Shaping an antibody Fv around a phenylalanine on a CsbD family protein

Let's begin with a phenylalanine. It sits on a helical stretch of our target, a CsbD family protein from Planococcaceae, with small hydrophobic residues, lysines and glutamates for neighbours. The structures and binding effects we'll discuss all come from computation, and none from measurement.

Here is the target: MAKDGFSNKVEGKLEKVSGKFKEAVGDATDNKSLEREGKKEQLKGNVQEKAGQAQQNFEDLTKDRH

And here is the starting Fv, numbered sequentially along each chain: VH: QVQLQESGPGLVKPSETLSLTCTVSGGSSNSRVYLWGWIRQPPGKGLEWIGSIRLSGLPVYNPSLKSRVTISVDTSKNQFSLKMNSMTAADTAVYYCARARLSDDDPDSDNIYVYIDYWGQGTLVTVSS VL: QSALTQPPSVSGAPGQRVAISCTGSSANIGAGNYVHWYQQLPRTAPKLLIYGNNKRASGVPDRFSGSQSGTSASLVITGLQPEDEADYFCQSFIRKLVVFVFGTGTKVTVL

Computed backbone of the complex, before any changes:
């Protein structure tokens, strides 16, 4: 994998925040295309966050604990 | 860490266009949660947001200034710029460039907040004949 | 959009407590609209002091604290020091309009 579970989780969260801003701009300017793009970005970020969490859980199961 | 430095002329004639550049150094500037913006402060007065832009483009402007403001980014030079047309004496101010950060407290809501985590040093722009 | 209202000045002796109010409306403070605070020392740029109503920026002493209730916010400085003499600005971001709104500013004088 190109990135570990923690990195994917963080990037997913950041993408959700970025998507919320884009949606807000779309809404404030009555731009439905931009609003939709922001919603898609939020969904993509949520999926990446969930995938990162699942990856992190798997990594924890396969490692010695401190 | 992140440093912001304004550059441009300190004197602009009435009706002419102000052009300022902000050079970004130190730290990472390419995260999608950052906005790159301009704020001004008339001497002895408060702060006014002019506008901001994401690295991908997507400028957002103060509605009261939107008709005469353009903000753009040049990622190859780590710079972003302000262009403000039709300058008058009322536009005399210290101009700051800034980095703002998008954040939220509740990922399940549409709430978001934006604050400025780094300010440039500021440059005085005087509009005078 | 109206600016957020702050008292023009407050003062205190060294070691005392001062509070700075930031008053808005339901459109710009509260209900998901967070307040941030900046310190501007004389002849310098502002710097971030408090964000997200009550979180201190890196390096800010814990004698600075922020809070928000209803449509108002407050910055409190305890143990006031001579170097705290500065202008203080609150700020909010209005998601519905995508605008930054600053407070009118408060000059803190240390007596």
């Amino acid at each position: 994998m190109a990135k570990d579970g923690f990195s994917n989780k963080v990037e997913g969260k950041l993408e959700k925040v970025s998507g919320k801003f884009k949606e807000a701009v779309g809404d404030a300017t009555d731009n439905k295309s931009l609003e939709r793009e922001g919603k898609k970005e939020q969904l993509k970020g949520n999926v990446q966050e969930k995938a990162g969490q699942a990856q992190q859980n798997f990594e924890d199961l396969t490692k010695d604990r401190h | 860490q992140v440093q912001l430095q304004e550059s441009g002329p300190g004197l602009v004639k009435p009706s002419e266009t102000l052009s300022l550049t902000c050079t970004v150094s130190g730290g990472s500037s390419n995260s999608r949660v950052y906005l790159w913006g301009w704020i001004r402060q008339p001497p002895g007065k408060g702060l006014e947001w002019i506008g901001s832009i994401r690295l991908s483009g997507l400028p957002v402007y103060n509605p009261s200034l939107k008709s005469r403001v353009t903000i753009s980014v040049d990622t190859s030079k780590n710079q972003f710029s302000l262009k403000m047309n039709s300058m008058t004496a009322a536009d005399t101010a210290v101009y700051y460039c800034a980095r703002a950060r998008l954040s939220d407290d509740d990922p399940d809501s549409d709430n978001i907040y934006v604050y400025i985590d780094y300010w440039g040093q500021g440059t005085l722009v005087t509009v005078s004949s | 959009q109206s600016a957020l209202t702050q008292p023009p000045s407050v003062s205190g002796a060294p070691g005392q407590r001062v509070a700075i109010s930031c008053t808005g409306s339901s459109a710009n403070i509260g209900a998901g609209n967070y307040v941030h605070w900046y310190q501007q020392l004389p002849r310098t740029a502002p710097k971030l002091l408090i964000y997200g109503n009550n979180k201190r920026a890196s390096g800010v002493p814990d004698r600075f604290s922020g809070s928000q209730s209803g449509t108002s916010a407050s910055l409190v400085i305890t143990g006031l020091q001579p170097e705290d003499e500065a202008d203080y600005f609150c700020q909010s971001f209005i998601r519905k309009l995508v605008v930054f709104v600053f407070g009118t500013g408060t000059k803190v004088t240390v007596l």

That phenylalanine is F21. At the start it is surrounded by VH L35, R54, L58, V60, L102 and I112, and by VL F93 and V98. To one side, VH R32 forms a salt bridge with the target's E15, while VH D104 forms another with its K20. In each round, a script makes substitutions in the best design so far, which I'll call the parent.

We first change L to R at VH position 102 and L to Y at VL position 97. For this variant, the predicted affinity declines steeply. In the parent, L102 in CDR-H3 rests against the target's F21, and L97 in CDR-L3 just grazes A28. The variant has no reliable pose to inspect. A charge in that hydrophobic cluster is plausibly costly, but the tyrosine could contribute too.

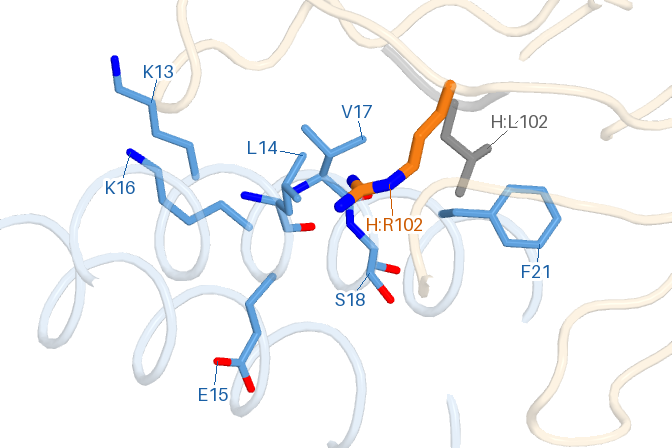
L to R at VH 102, overlaid on the parent's pose near target V17, S18 and F21, with the old side chain gray, the new one orange and target residues blue. Each close-up shows one of several predicted models, with close polar atoms joined by dashes; only those that persist from model to model count as bonds in the text.

Now, when it comes to L to M at VH 102 with D to P at VH 110, predicted binding gets better. Methionine keeps leucine's contact with the target's F21, and proline, like the aspartate before it, only brushes K20. A flexible, uncharged chain may settle well against the ring, and proline may steady CDR-H3, though we can't separate the two. Both go into the new parent.

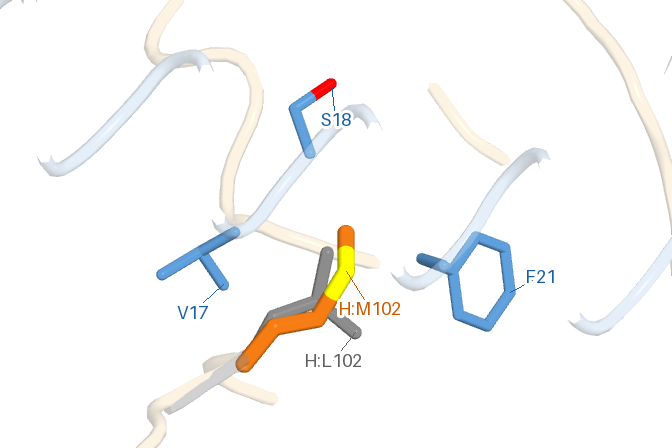
L to M at VH 102, beside target V17, S18 and F21.

With S to G at VH 31 and V to I at VH 33 in place, the binder is predicted to fall far short of the parent. In the parent's CDR-H1, S31 hardly reaches the target's L14, while V33 lies against L14 and V17. No dependable pose emerges for the variant. Glycine might loosen the loop, or isoleucine might crowd it.

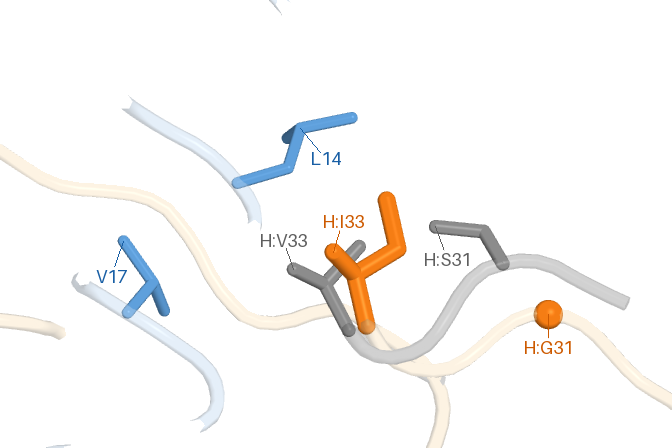
S to G at VH 31 and V to I at VH 33, overlaid on the parent's pose by target L14 and V17.

Next, S to F at VH 31 with V to Y at VL 98, assessed against the target: a large loss in computed affinity. S31 is at the edge of the interface, but V98 nestles among the target's F21, A24 and V25, where a tyrosine may not fit. That is inference, since the pose is uncertain, and both substitutions add bulk.

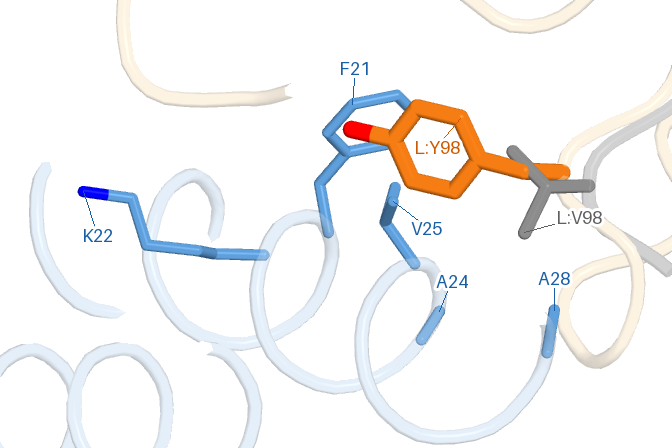
V to Y at VL 98, overlaid on the parent's pose near target F21, A24, V25 and A28.

For the variant with R to L at VH 32, V to I at VH 33 and I to V at VL 94, the predicted affinity declines. R32 had paired with the target's E15 and leaned on S18. Now the pose shifts: L32 meets A2, I33 leaves L14 and V17 for S7, and VH V60 loses F21 and V25. VL 94 has no lasting contact in either form. Leucine can't make a salt bridge, so we may have removed an anchor.

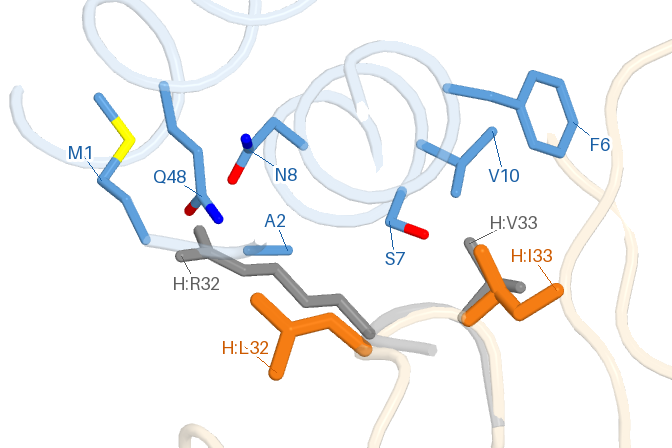
R to L at VH 32 and V to I at VH 33, with the parent overlaid on the new pose near target A2, F6 and S7.

When it comes to R to Y at VL 95 and L to V at VL 97, predicted binding gets much worse. The parent's R95 lies across the target's A24 and forms a salt bridge with D27, whereas L97 only skims A28. Losing the charge pair is one possible cause, but without a trustworthy pose we can't check.

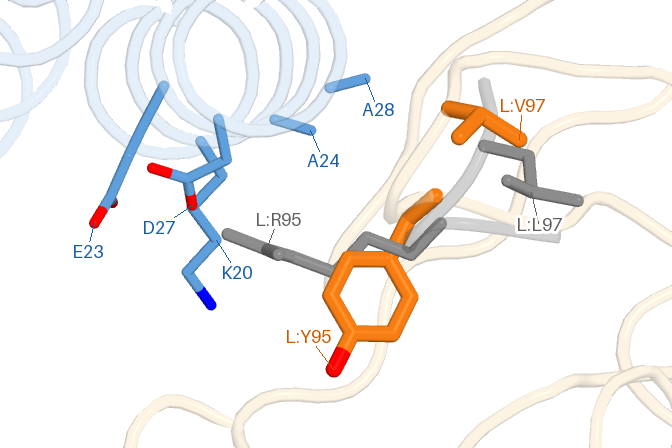
R to Y at VL 95 and L to V at VL 97, overlaid on the parent's pose near target A24, D27 and A28.

With L to P at VH 58 and N to S at VH 111, the binder badly underperforms the parent in the prediction. L58 in CDR-H2 spans the target's V25 and L34, and proline keeps only L34. Elsewhere, VH V60 loses F21 and VL R95 loses its bridge to D27. Position 111 stays at the fringe of K20. Proline's short reach and constrained backbone make it the likelier cause.

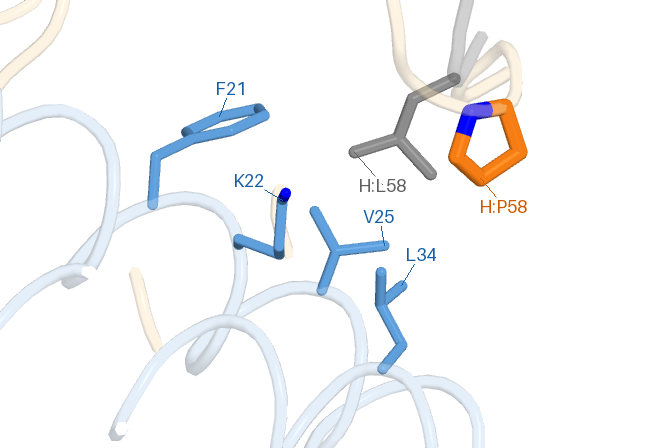
L to P at VH 58, among target F21, K22, V25 and L34.

Then P to A at VH 107 with N to F at VH 111: essentially no change in predicted affinity. Alanine gives up proline's faint contacts with the target's K16 and K20, and phenylalanine skims K20 just as asparagine did. These CDR-H3 side chains seem peripheral, and we keep the parent.

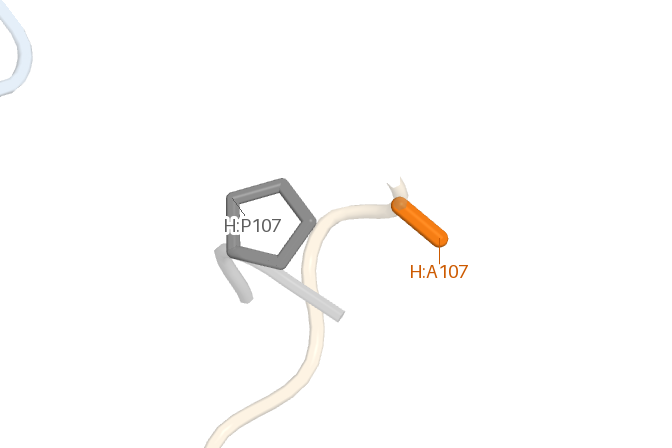
P to A at VH 107, with the parent overlaid on the new pose and no target residue near enough to draw.

For a variant with three VH substitutions, R to Q at 54, S to T at 109 and V to I at 114, the predicted affinity improves. R54 hydrogen-bonded to the target's S18 and touched F21, but it also put a positive charge beside K22. Glutamine gives up the ring contact and keeps the hydrogen bond, without that repulsion. T109 preserves a backbone hydrogen bond to K20, and the longer I114 reaches F21, which valine didn't steadily do. Meanwhile, VL V98 trades F21 for A28, and VL R95 loses its bridge to D27. Charge relief and new packing may both help. All three substitutions carry forward.

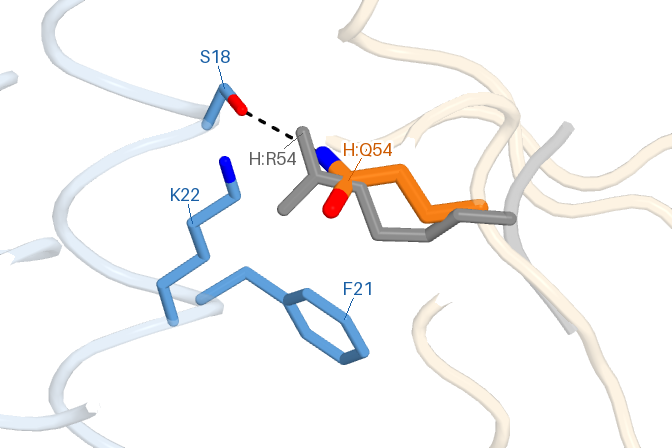
R to Q at VH 54, facing target S18, F21 and K22.

Now, as for V to A at VL 98 and F to T at VL 100, modelled binding gets better. V98 touched the target's A24, V25 and A28, and alanine keeps just V25. Position 100 has no persistent contact before or after. VH R32 picks up L14, while VH L58 lets go of V25. The contacts don't readily explain the gain, though a trimmer CDR-L3 might let the helix seat more comfortably. This becomes the parent.

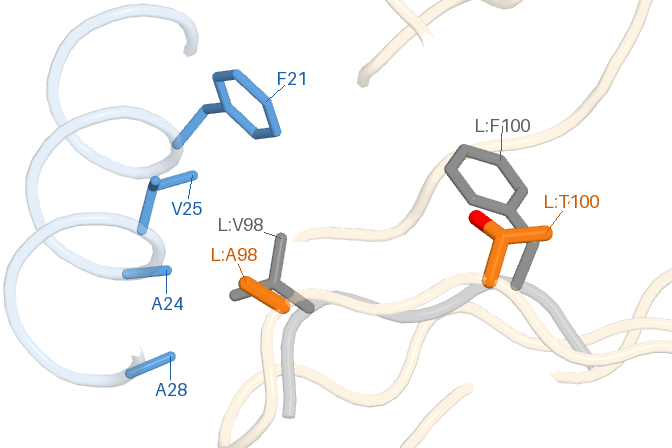
V to A at VL 98 and F to T at VL 100, near target F21, A24, V25 and A28.

With V to I at VH 33 and Y to K at VL 34 in place, the binder is predicted to roughly match the parent, which stays. Isoleucine covers the target's L14 and V17 as valine did, and VL 34 in CDR-L1 makes no stable contact either way. So I33 can be tolerated, at least in this background, which shifts suspicion for the earlier losses toward the substitutions that accompanied it.

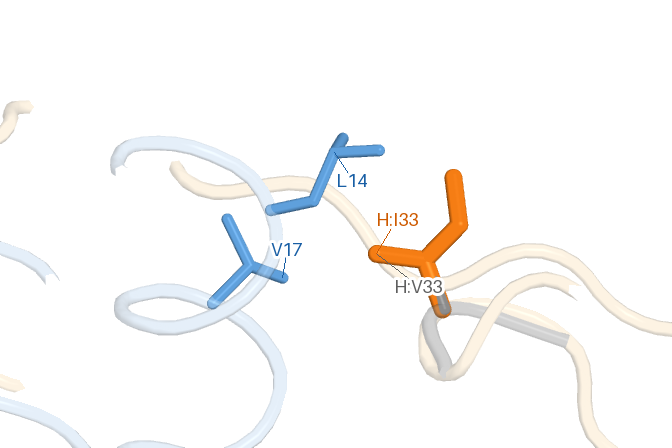
V to I at VH 33, against target L14 and V17.

Next, L to F at VH 35 with S to T at VH 56: a large loss in predicted affinity. F35 still meets the target's F21, but T56 drops serine's slight contact with K22. VH M102 gains S18, and VH R32 loses a salt bridge that the parent makes with E41. Perhaps the bigger ring nudges the helix out of position, though the threonine may share the blame.

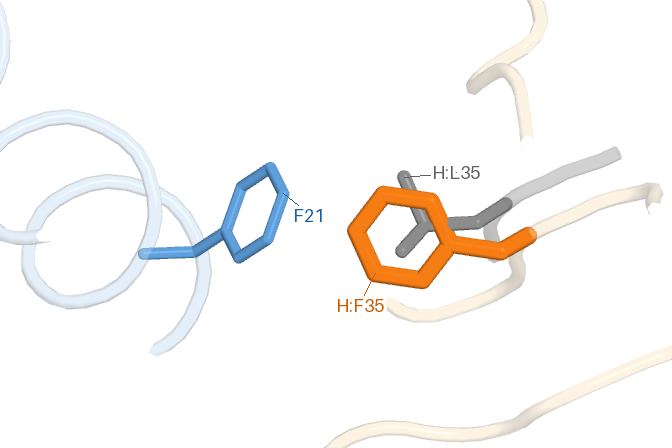
L to F at VH 35, beside target F21.

For the variant with N to D at VL 54 and F to W at VL 93, the computed affinity holds about steady. Position 54 in CDR-L2 makes no sustained contact in either form. Tryptophan keeps the target's F21 and adds A24, but VH V60 loses F21, so the gain and loss may cancel. The parent is unchanged.

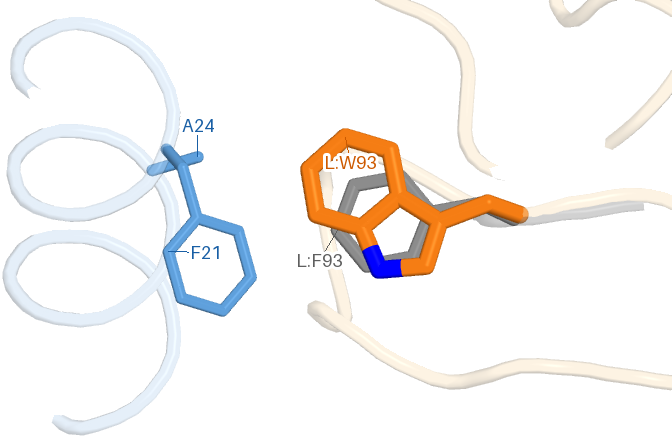
F to W at VL 93, next to target F21 and A24.

When it comes to D to Y at VH 104, I to F at VH 114 and R to Y at VL 95, predicted binding gets far worse. In the parent, D104 touches the target's V17 and pairs with K20, I114 contacts F21, and R95 covers A24. The variant has no convincing pose. Tyrosine can't replace the charge pair with K20, but any of the three new rings could be responsible.

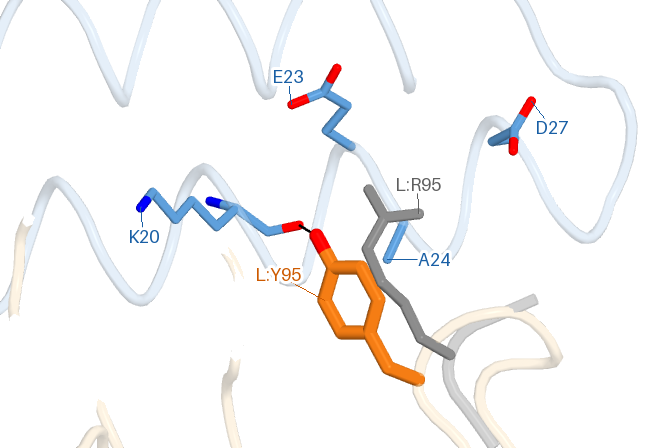
R to Y at VL 95, near target K20, E23, A24 and D27.

With L to I at VH 58 and I to F at VH 114, the binder is predicted to trail the parent by a wide margin. Position 58 keeps the target's L34 but swaps F21 for K22, and F114 loses its hold on F21. VH I112 takes over contact with V17 as VH M102 gives it up. Both new side chains are hydrophobic, yet both slip off the ring, suggesting that shape matters here as well.

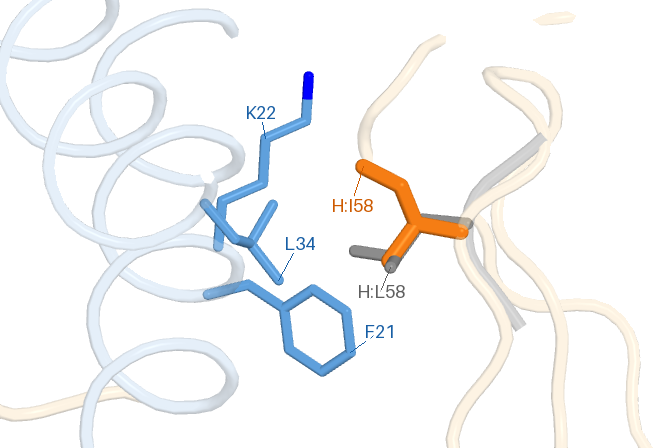
L to I at VH 58, near target F21, K22 and L34.

The best design overall is therefore the one that introduced VL A98 and T100, and it also carries VH Q54, M102, T109, P110 and I114. It is predicted to bind far better than the start, with a confidently modelled interface.

Here is its sequence: VH: QVQLQESGPGLVKPSETLSLTCTVSGGSSNSRVYLWGWIRQPPGKGLEWIGSIQLSGLPVYNPSLKSRVTISVDTSKNQFSLKMNSMTAADTAVYYCARARMSDDDPDTPNIYIYIDYWGQGTLVTVSS VL: QSALTQPPSVSGAPGQRVAISCTGSSANIGAGNYVHWYQQLPRTAPKLLIYGNNKRASGVPDRFSGSQSGTSASLVITGLQPEDEADYFCQSFIRKLAVTVFGTGTKVTVL

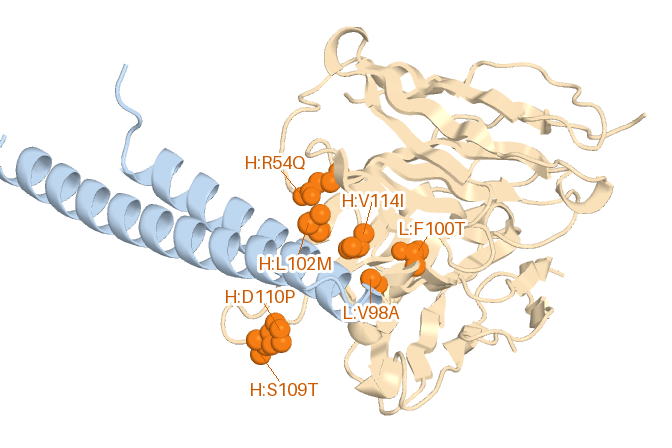
The final complex, with the target pale blue, the binder pale orange and side chains that differ from the start as orange spheres.

So what does this target want? The predictions favor a closely fitted hydrophobic pocket for F21, built from aliphatic side chains at VH 35, 58, 60, 112 and 114, methionine at VH 102, and an aromatic at VL 93. Around that pocket, they favor valine or isoleucine at VH 33 against the target's L14 and V17, a small residue at VL 98 against V25, and arginine at VL 95 over A24.

At the rim, they favor matched polar partners: VH R32 for the target's E15 and E41, VH D104 for K20, and a neutral hydrogen-bonding residue at VH 54 for S18, close to K22. Backbone hydrogen bonds also link VH 107 and 109 to K20.

The substitutions came in groups, so the cautions are provisional. The predictions argue against a charge at VH 102, against new aromatic rings at VH 35, VH 114, VL 95 or VL 98, against giving up VH R32 or D104, and against proline or isoleucine in place of VH L58. VH S31 and VL L97 make little contact, yet every variant that changed either fared poorly, so they too are safer left alone.